# Reshaping a nanobody paratope against Profilin

## The surface and the starting point

The surface that the binder covers is a compact patch of Profilin from Sordariales, built from one face of a helical region, the loop after it and the strand that follows. Profilin is a small protein best known for binding actin. The sequence used here may be one domain of the full protein.

Target, Profilin: MAYAKSFSARYADEKTILDQLNKIFPMSTGVAIIYQRGRFICSTPRELTREESSAIKAAIKANHYDDDGL

Starting binder, a nanobody: QVQLVESGGGLVQAGGSLRLSCAASGRTSSTTAMGWFRQAPGKEREFVAVVLLSTGSTDYAHSVKGRFTISRDNAKNTVYLQMNSLKPEDTAVYYCAVKAFLRGVLNWFYWGQGTQVTVSS

Predicted structure:
């Protein structure tokens, strides 16, 4: 069974999300990332926890802030 | 294509140690992790250990924590599994594997042929 969670691609690249998912699911065989209509849709073998989703959002925000040269 | 060659398997007494090596060759720009799996006769293949290439973070199956250590050579595409305090239950064919991100999928796409580890009591 696969679970889906999406994140805005506006301030994120695929690599940031990929690195986080690989950390969350180091053993998993069932992770996919699909770009659709300005969003990254992540397919995972279980539902992401609130903490895991927050970590992904925080990583996206940190990359955006760093890219702006703050 | 990635080619994986395992070595270091053999016969060892319970309580002994072995060190497995896996040399990766060939090309992929999308490798994300390297790891070890094992399969005992009549059982499904099971995860043993993983190292994430981006961070160096490691993880282990519960049954091997504290006894097995995965490591990677900084200069080479080589991963090691140090196996200490071996038990007869560790007897299996050990497979090296490479996790990659290909066509939107993050999966264990590349596997070695396996090396036999036999632990006698």
């Amino acid at each position: 069974m696969a679970y889906a969670k999406s994140f805005s691609a506006r301030y994120a690249d695929e690599k940031t999300i990929l690195d986080q998912l690989n950390k969350i699911f180091p053993m998993s065989t069932g992770v996919a990332i699909i770009y659709q209509r300005g969003r990254f849709i992540c397919s995972t073998p279980r539902e992401l926890t609130r903490e895991e989703s927050s970590a992904i959002k925080a990583a996206i925000k940190a990359n955006h802030y760093d890219d702006d040269g703050l | 294509q990635v080619q994986l060659v395992e070595s270091g398997g053999g016969l060892v007494q319970a309580g002994g140690s072995l060190r497995l090596s896996c040399a990766a060759s060939g090309r992929t720009s999308s490798t994300t992790a390297m790891g070890w799996f094992r399969q005992a006769p009549g059982k499904e293949r099971e995860f043993v250990a993983v190292v994430l290439l981006s961070t160096g973070s490691t993880d282990y199956a519960h049954s091997v924590k504290g006894r097995f250590t995965i490591s990677r050579d900084n200069a080479k595409n080589t991963v090691y599994l140090q196996m200490n305090s071996l038990k007869p239950e560790d007897t299996a064919v050990y497979y090296c594997a490479v996790k990659a991100f290909l066509r939107g999928v993050l999966n264990w796409f590349y596997w070695g042929q396996g090396t036999q580890v036999t632990v006698s009591s």

Residues are numbered sequentially along each chain as shown, not by an antibody scheme. On the target, the helical part of the patch offers Glu14, Leu18, Asp19, Leu21, Asn22 and Lys23. The loop adds Phe25, Pro26, Met27, Ser28 and Thr29, and the strand adds Val31, Ala32 and Ile33. The patch is therefore mostly greasy, with a few charges and exposed backbone groups along it.

No affinity measurement supports the outcomes below; they are computed, and so are the structures. The starting nanobody is the first reference, and the model does not settle on a way for it to sit on Profilin.

## L52Y

The first candidate carries L52Y, in the second complementarity-determining region (CDR2) of the binder. Its predicted binding is weaker than that of the starting design, so Leu52 stays. Neither version has a reliable placement, so there are no contacts to explain the drop.

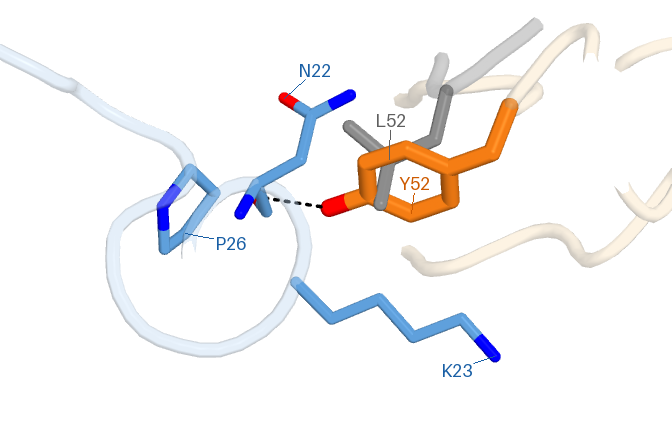
Close-up of L52Y, with the old side chain in gray, the new one in orange and target residues Asn22, Lys23 and Pro26 in blue. Throughout, dashed lines are the polar contacts of just the one model drawn; some don't hold up in repeat predictions, and the text doesn't count them.

## A33D

In this candidate the substitution is A33D, in CDR1 of the binder. It comes out behind in the prediction, and the reference keeps Ala33. Aspartate swaps a small, neutral side chain for a charged one, but with no dependable placement before or after, the contacts cannot say why that matters.

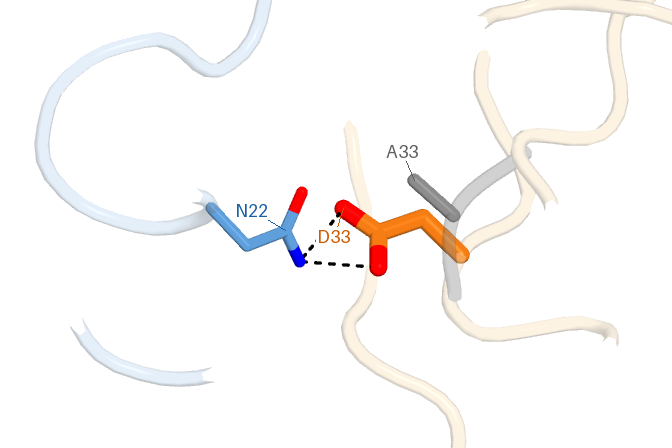
Close-up of A33D, with target residue Asn22.

## T55D

Here T55D alters CDR2 of the binder. The predicted effect is positive and large, and the candidate becomes the new reference. The model now settles on a placement, in which Asp55 lies near the target's Lys23, although the contact is light. Opposite charges probably help here, but so slight a touch hardly accounts for the whole gain.

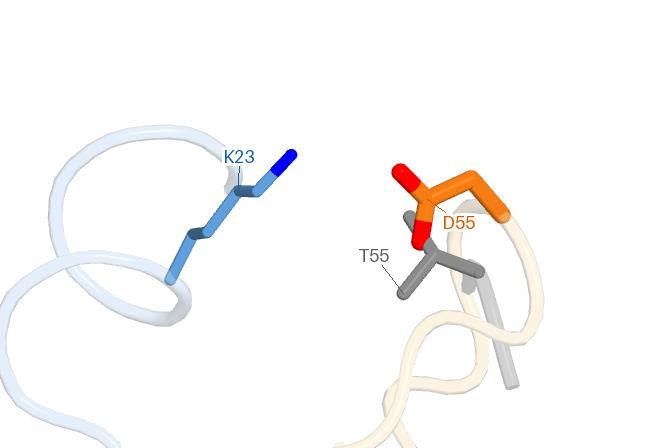
Close-up of T55D, with target residue Lys23.

## S54N and D55N

Two neighboring CDR2 residues change together, S54N and D55N. The pair is predicted to diminish binding severely, and the reference stands. In the reference, Ser54 rests against the target's Asp19 and Asp55 lightly meets Lys23; the candidate has no trustworthy placement. Asparagine is close to aspartate in size but has no charge, so losing the attraction to Lys23 may contribute. The pair does not show which substitution does the damage.

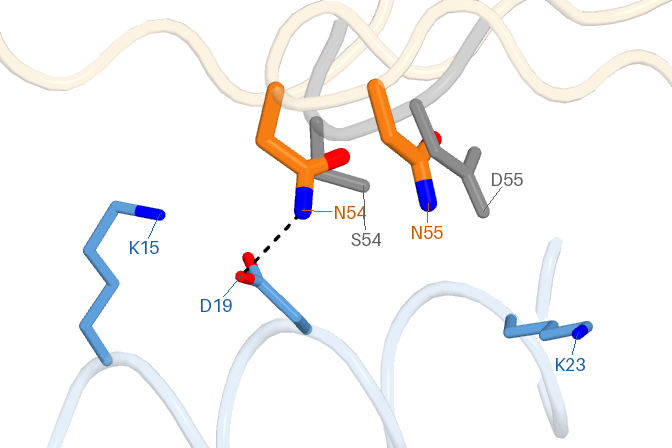
Close-up of S54N and D55N, with target residues Lys15, Asp19 and Lys23.

## A33G

Position 33 in CDR1 changes again, now through A33G. This candidate is expected to be a stronger binder, and Gly33 is carried forward. Ala33 makes only a faint contact with the target's Asn22, and Gly33 makes no lasting one. The contacts therefore do not explain the gain.

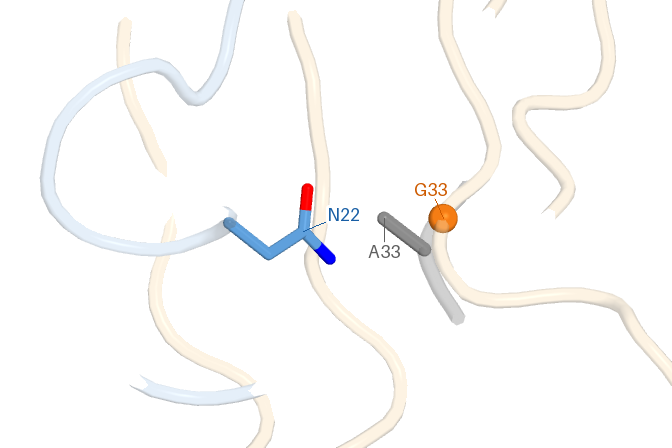
Close-up of A33G, with target residue Asn22.

## L52K, S54D, D59E and L106F

Four substitutions arrive at once: L52K, S54D and D59E in CDR2, and L106F in CDR3. Predicted binding is far weaker, and none is kept. In the reference, Leu52 lies over the target's Asn22, Lys23 and Pro26, Ser54 sits lightly by Asp19 and Lys23, and Asp59 rests on Pro26. Leu106 nestles among Leu18, Asn22 and Val31, and its backbone hydrogen bonds to that of Val31. The candidate has no dependable placement. Phenylalanine may be too bulky for the space leucine fills, but the four effects cannot be separated.

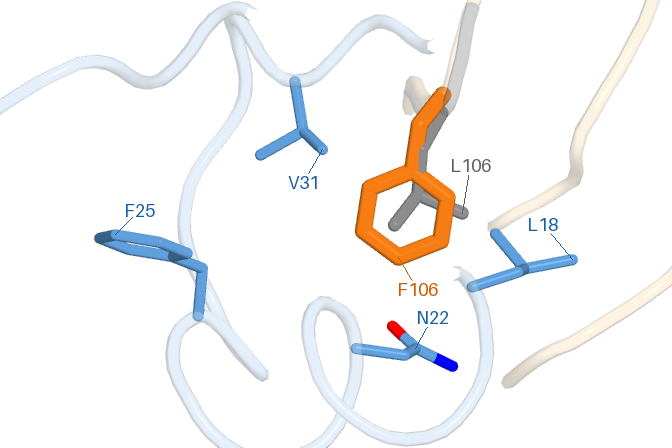
Close-up of L106F, laid onto the earlier design's pose, with target residues Leu18, Asn22, Phe25 and Val31.

## L52M and L106T

This candidate combines L52M in CDR2 with L106T in CDR3. It falls far behind in the prediction, leaving the reference unchanged. At stake are Leu52's contacts with the target's Asn22, Lys23 and Pro26, and Leu106's with Leu18, Asn22 and Val31; no reliable arrangement replaces them. Threonine is smaller and more polar than leucine, which probably suits the greasy surroundings of position 106 less well. The share due to L52M is unknown.

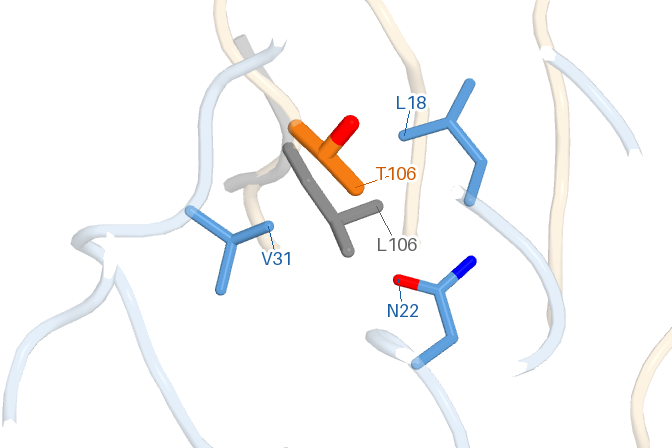
Close-up of L106T, with target residues Leu18, Asn22 and Val31.

## L52F, S54L, F101L and G104H

The next set pairs L52F and S54L in CDR2 with F101L and G104H in CDR3. A strongly negative effect is predicted, and all four are dropped. Besides the CDR2 contacts already described, the reference has Phe101 against the target's Glu14, Leu18 and Ile33, while Gly104 joins its backbone to that of Ile33 by a hydrogen bond. The candidate's placement is unresolved. Leucine is greasy but lacks the broad ring of phenylalanine, so it may cover less of this area; no single substitution can be blamed.

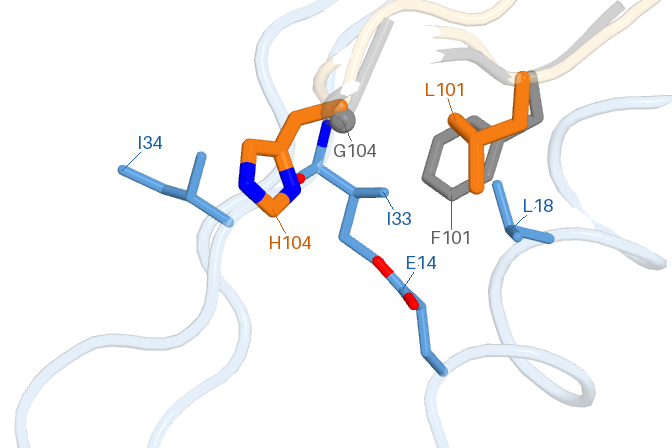
Close-up of G104H and F101L, with target residues Glu14, Leu18, Ile33 and Ile34.

## D59E and G104R

D59E in CDR2 is joined by G104R in CDR3. The candidate comes out ahead in the prediction, and both substitutions enter the reference. Glu59 rests on the target's Pro26 just as Asp59 does. Arg104 keeps the backbone hydrogen bond to Ile33, adds one from its side chain to the Ile33 backbone, and forms a salt bridge with Glu14. Ser54 also settles more firmly against Asp19. The new charge pairing is a plausible source of the gain, though the two substitutions are not tested apart.

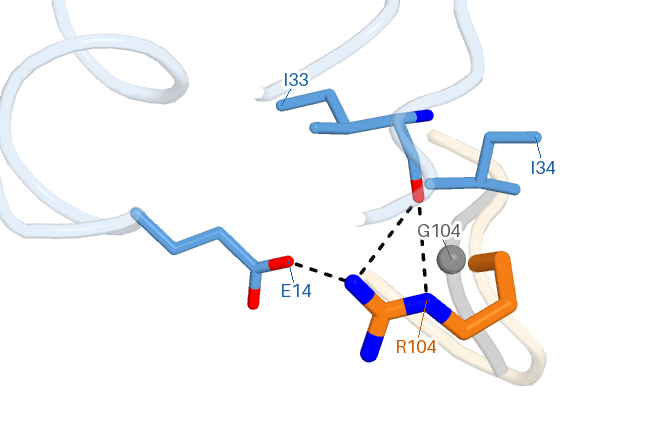
Close-up of G104R, with target residues Glu14, Ile33 and Ile34.

## L52K and L106I

L52K returns, this time with L106I. Binding is predicted to be much weaker, and the reference keeps both leucines. Leu52 covers the target's Asn22 and Lys23, and Leu106 lies against Leu18, Asn22 and Val31; with the two substitutions, no firm placement remains. Lysine would bring a positive charge close to Lys23, a likely source of repulsion. Isoleucine's part in the loss stays open.

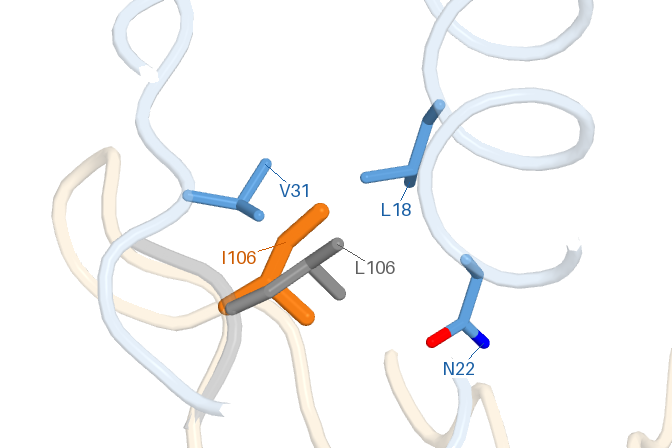
Close-up of L106I, laid onto the earlier design's pose, with target residues Leu18, Asn22 and Val31.

## S54V, K99R, R104G and V105F

This candidate brings together S54V in CDR2 and K99R, R104G and V105F in CDR3. It is predicted to boost binding, and all four are carried forward. Val54 touches the target's Lys23 as well as Asp19. Arg99 keeps the hydrogen bonds Lys99 makes to Asn22 and to the backbone of Phe25, Pro26 and Ser28, and also lies against Pro26 and Met27. Phe105 sits more firmly on Ala32, and the binder's Trp108 gains contact with Met27. In exchange, the salt bridge to Glu14 disappears, as do a hydrogen bond from Thr32 to Asn22 and Asp55's closer contact with Lys23. The added greasy contact may outweigh these losses, but the credit belongs to the set.

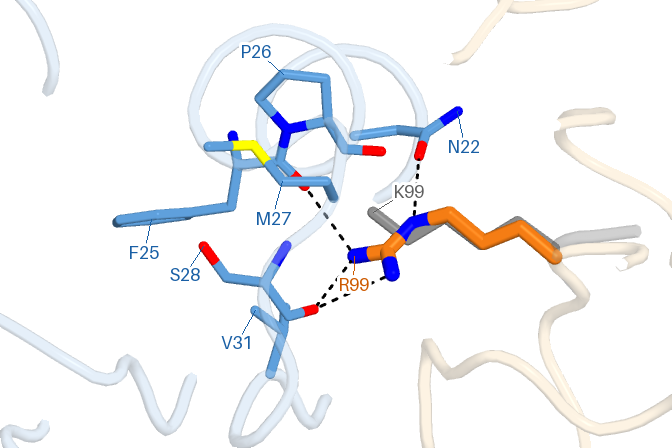
Close-up of K99R, with target residues Asn22, Phe25, Pro26, Met27, Ser28 and Val31.

## R99G and F101W

Two CDR3 residues change here, through R99G and F101W. The candidate is expected to be a far weaker binder, and the reference holds. Arg99 supplies hydrogen bonds to the target's Asn22 and to the loop backbone, while Phe101 covers Glu14, Leu18 and Ile33; the candidate has no settled placement. Glycine has no side chain with which to replace the arginine's bonds, a likely part of the loss. The effect of the larger tryptophan cannot be singled out.

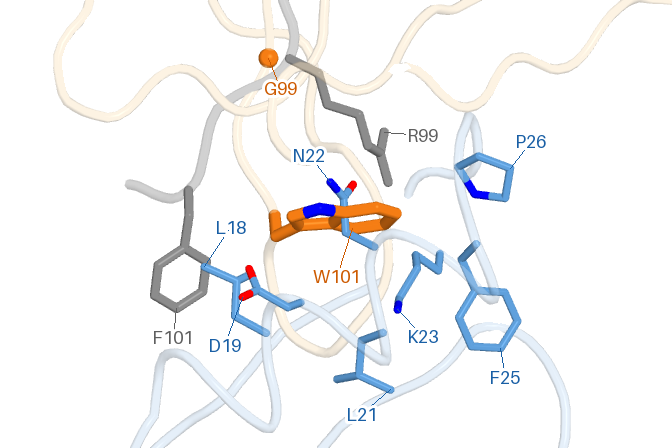
Close-up of R99G and F101W, laid onto the earlier design's pose, with target residues including Leu18, Asn22, Phe25 and Pro26.

## R99Y

R99Y changes position 99 on its own. The predicted effect is negative and large, so Arg99 remains. This time the loss belongs to one substitution: without arginine, the model no longer finds a dependable placement, and the contacts with the target's Asn22 and the loop from Phe25 to Ser28 go with it. Tyrosine is aromatic and can hydrogen bond, but it lacks arginine's positive charge and long, flexible reach, which probably matter here.

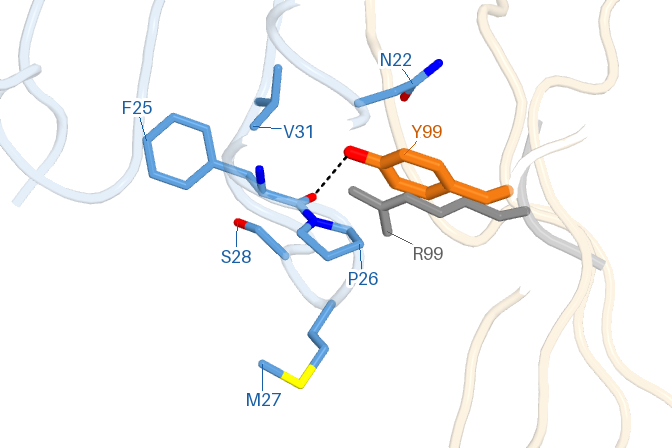
Close-up of R99Y, with target residues Asn22, Phe25, Pro26, Met27, Ser28 and Val31.

## L106T

L106T now stands alone. Predicted binding drops sharply, and Leu106 is retained. The leucine's contacts with the target's Leu18, Asn22 and Val31 have no reliable counterpart in the candidate. As this is the only substitution, the loss can be assigned to it, and threonine's smaller, more polar side chain is the likely reason.

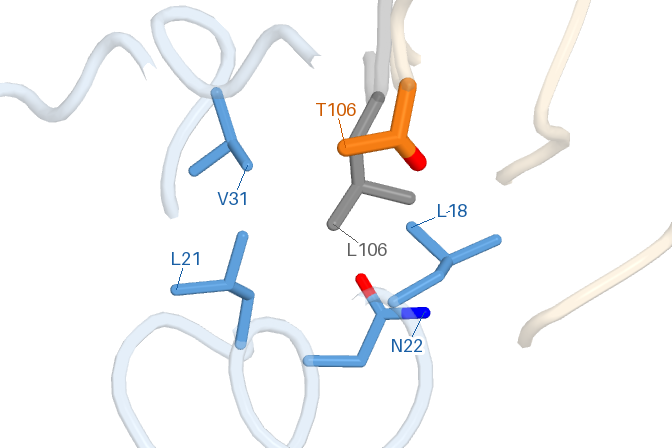
Close-up of L106T, with target residues Leu18, Leu21, Asn22 and Val31.

## T32I and F101P

T32I in CDR1 is combined with F101P in CDR3. The candidate comes out far behind in the prediction, and neither substitution is kept. In the reference, the backbone of Thr32 hydrogen bonds to the target's Asn22, and Phe101 covers Glu14, Leu18 and Ile33. No convincing placement survives. Proline has no aromatic ring to cover that area, which may explain part of the loss, but T32I is not tested separately.

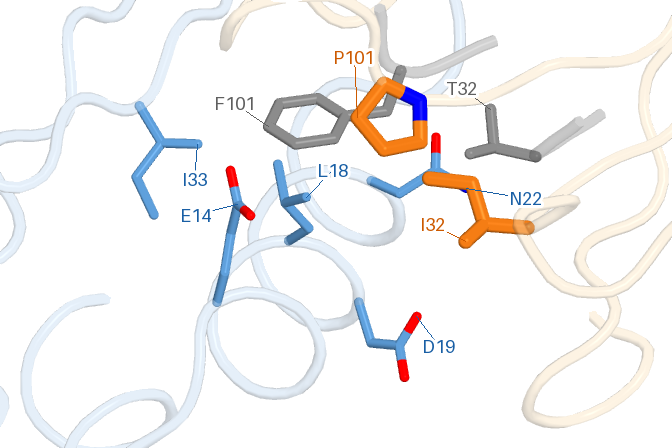
Close-up of T32I and F101P, with target residues Glu14, Leu18, Asp19, Asn22 and Ile33.

## T31S, D55T, E59D and F105V

The set here is T31S in CDR1, D55T and E59D in CDR2, and F105V in CDR3. It is predicted to diminish binding greatly, and the reference is unchanged. Thr31 has no lasting contact to lose, but Asp55 lies near the target's Lys23, Glu59 rests on Pro26 and Phe105 covers Ala32. The candidate's placement is uncertain throughout. D55T removes the negative charge facing Lys23, a plausible contributor, though the set hides each share.

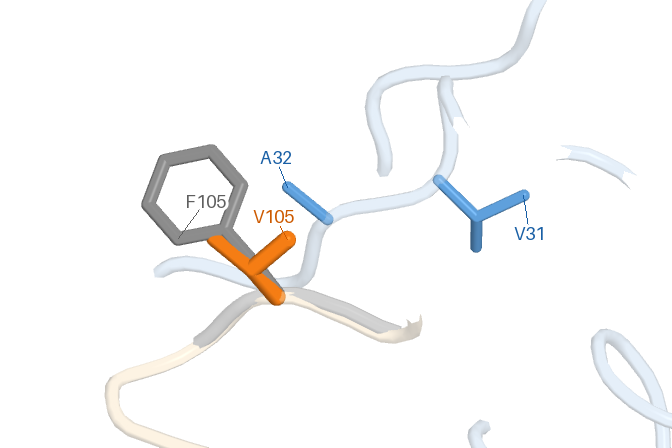
Close-up of F105V, with target residues Val31 and Ala32.

## The best design

The best design overall is the candidate that introduced S54V, K99R, R104G and V105F. Relative to the start it carries A33G, S54V, T55D, D59E, K99R and V105F, with position 104 back to glycine. Its predicted binding is far stronger than that of the starting nanobody, and its modelled placement is confident.

Best binder: QVQLVESGGGLVQAGGSLRLSCAASGRTSSTTGMGWFRQAPGKEREFVAVVLLVDGSTEYAHSVKGRFTISRDNAKNTVYLQMNSLKPEDTAVYYCAVRAFLRGFLNWFYWGQGTQVTVSS

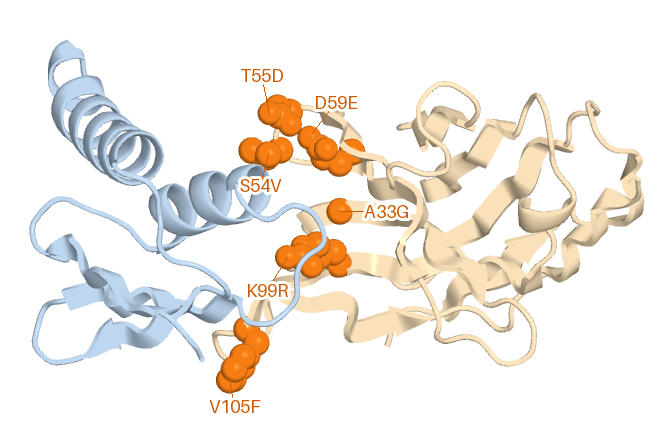
The whole final complex, with the target in pale blue, the binder in pale orange and the side chains that differ from the start as orange spheres.

## What this target wants from a binder

The predictions favor a CDR3 that does most of the work. Position 106 needs a greasy side chain against Leu18, Asn22 and Val31 of the target: leucine serves, and threonine alone is enough to spoil the prediction. Phenylalanine and isoleucine fail there too, but only in company. Position 99 favors a long, positively charged side chain that can reach Asn22 and the loop backbone. Lysine works and arginine is in the best design, while tyrosine alone brings a large loss.

Phenylalanine at 101 appears well matched to Glu14, Leu18 and Ile33, since leucine, tryptophan and proline all accompany large losses, though never alone. Position 104 is more forgiving: arginine and glycine both occur in improved designs, and both keep the backbone bond to Ile33. Phenylalanine at 105 also looks favorable over Ala32, without separate proof.

In CDR2, an acid at 55 near Lys23 is the clearest single gain. Leucine at 52 is best left alone, and lysine there looks especially risky beside Lys23, though every replacement tested in a settled design came with others. Valine at 54 and glutamate at 59 belong to improved sets. In CDR1, position 33 favors a very small residue, with glycine ahead of alanine and aspartate behind it. Above all, the predictions advise against trading the greasy CDR3 contacts for smaller or more polar ones.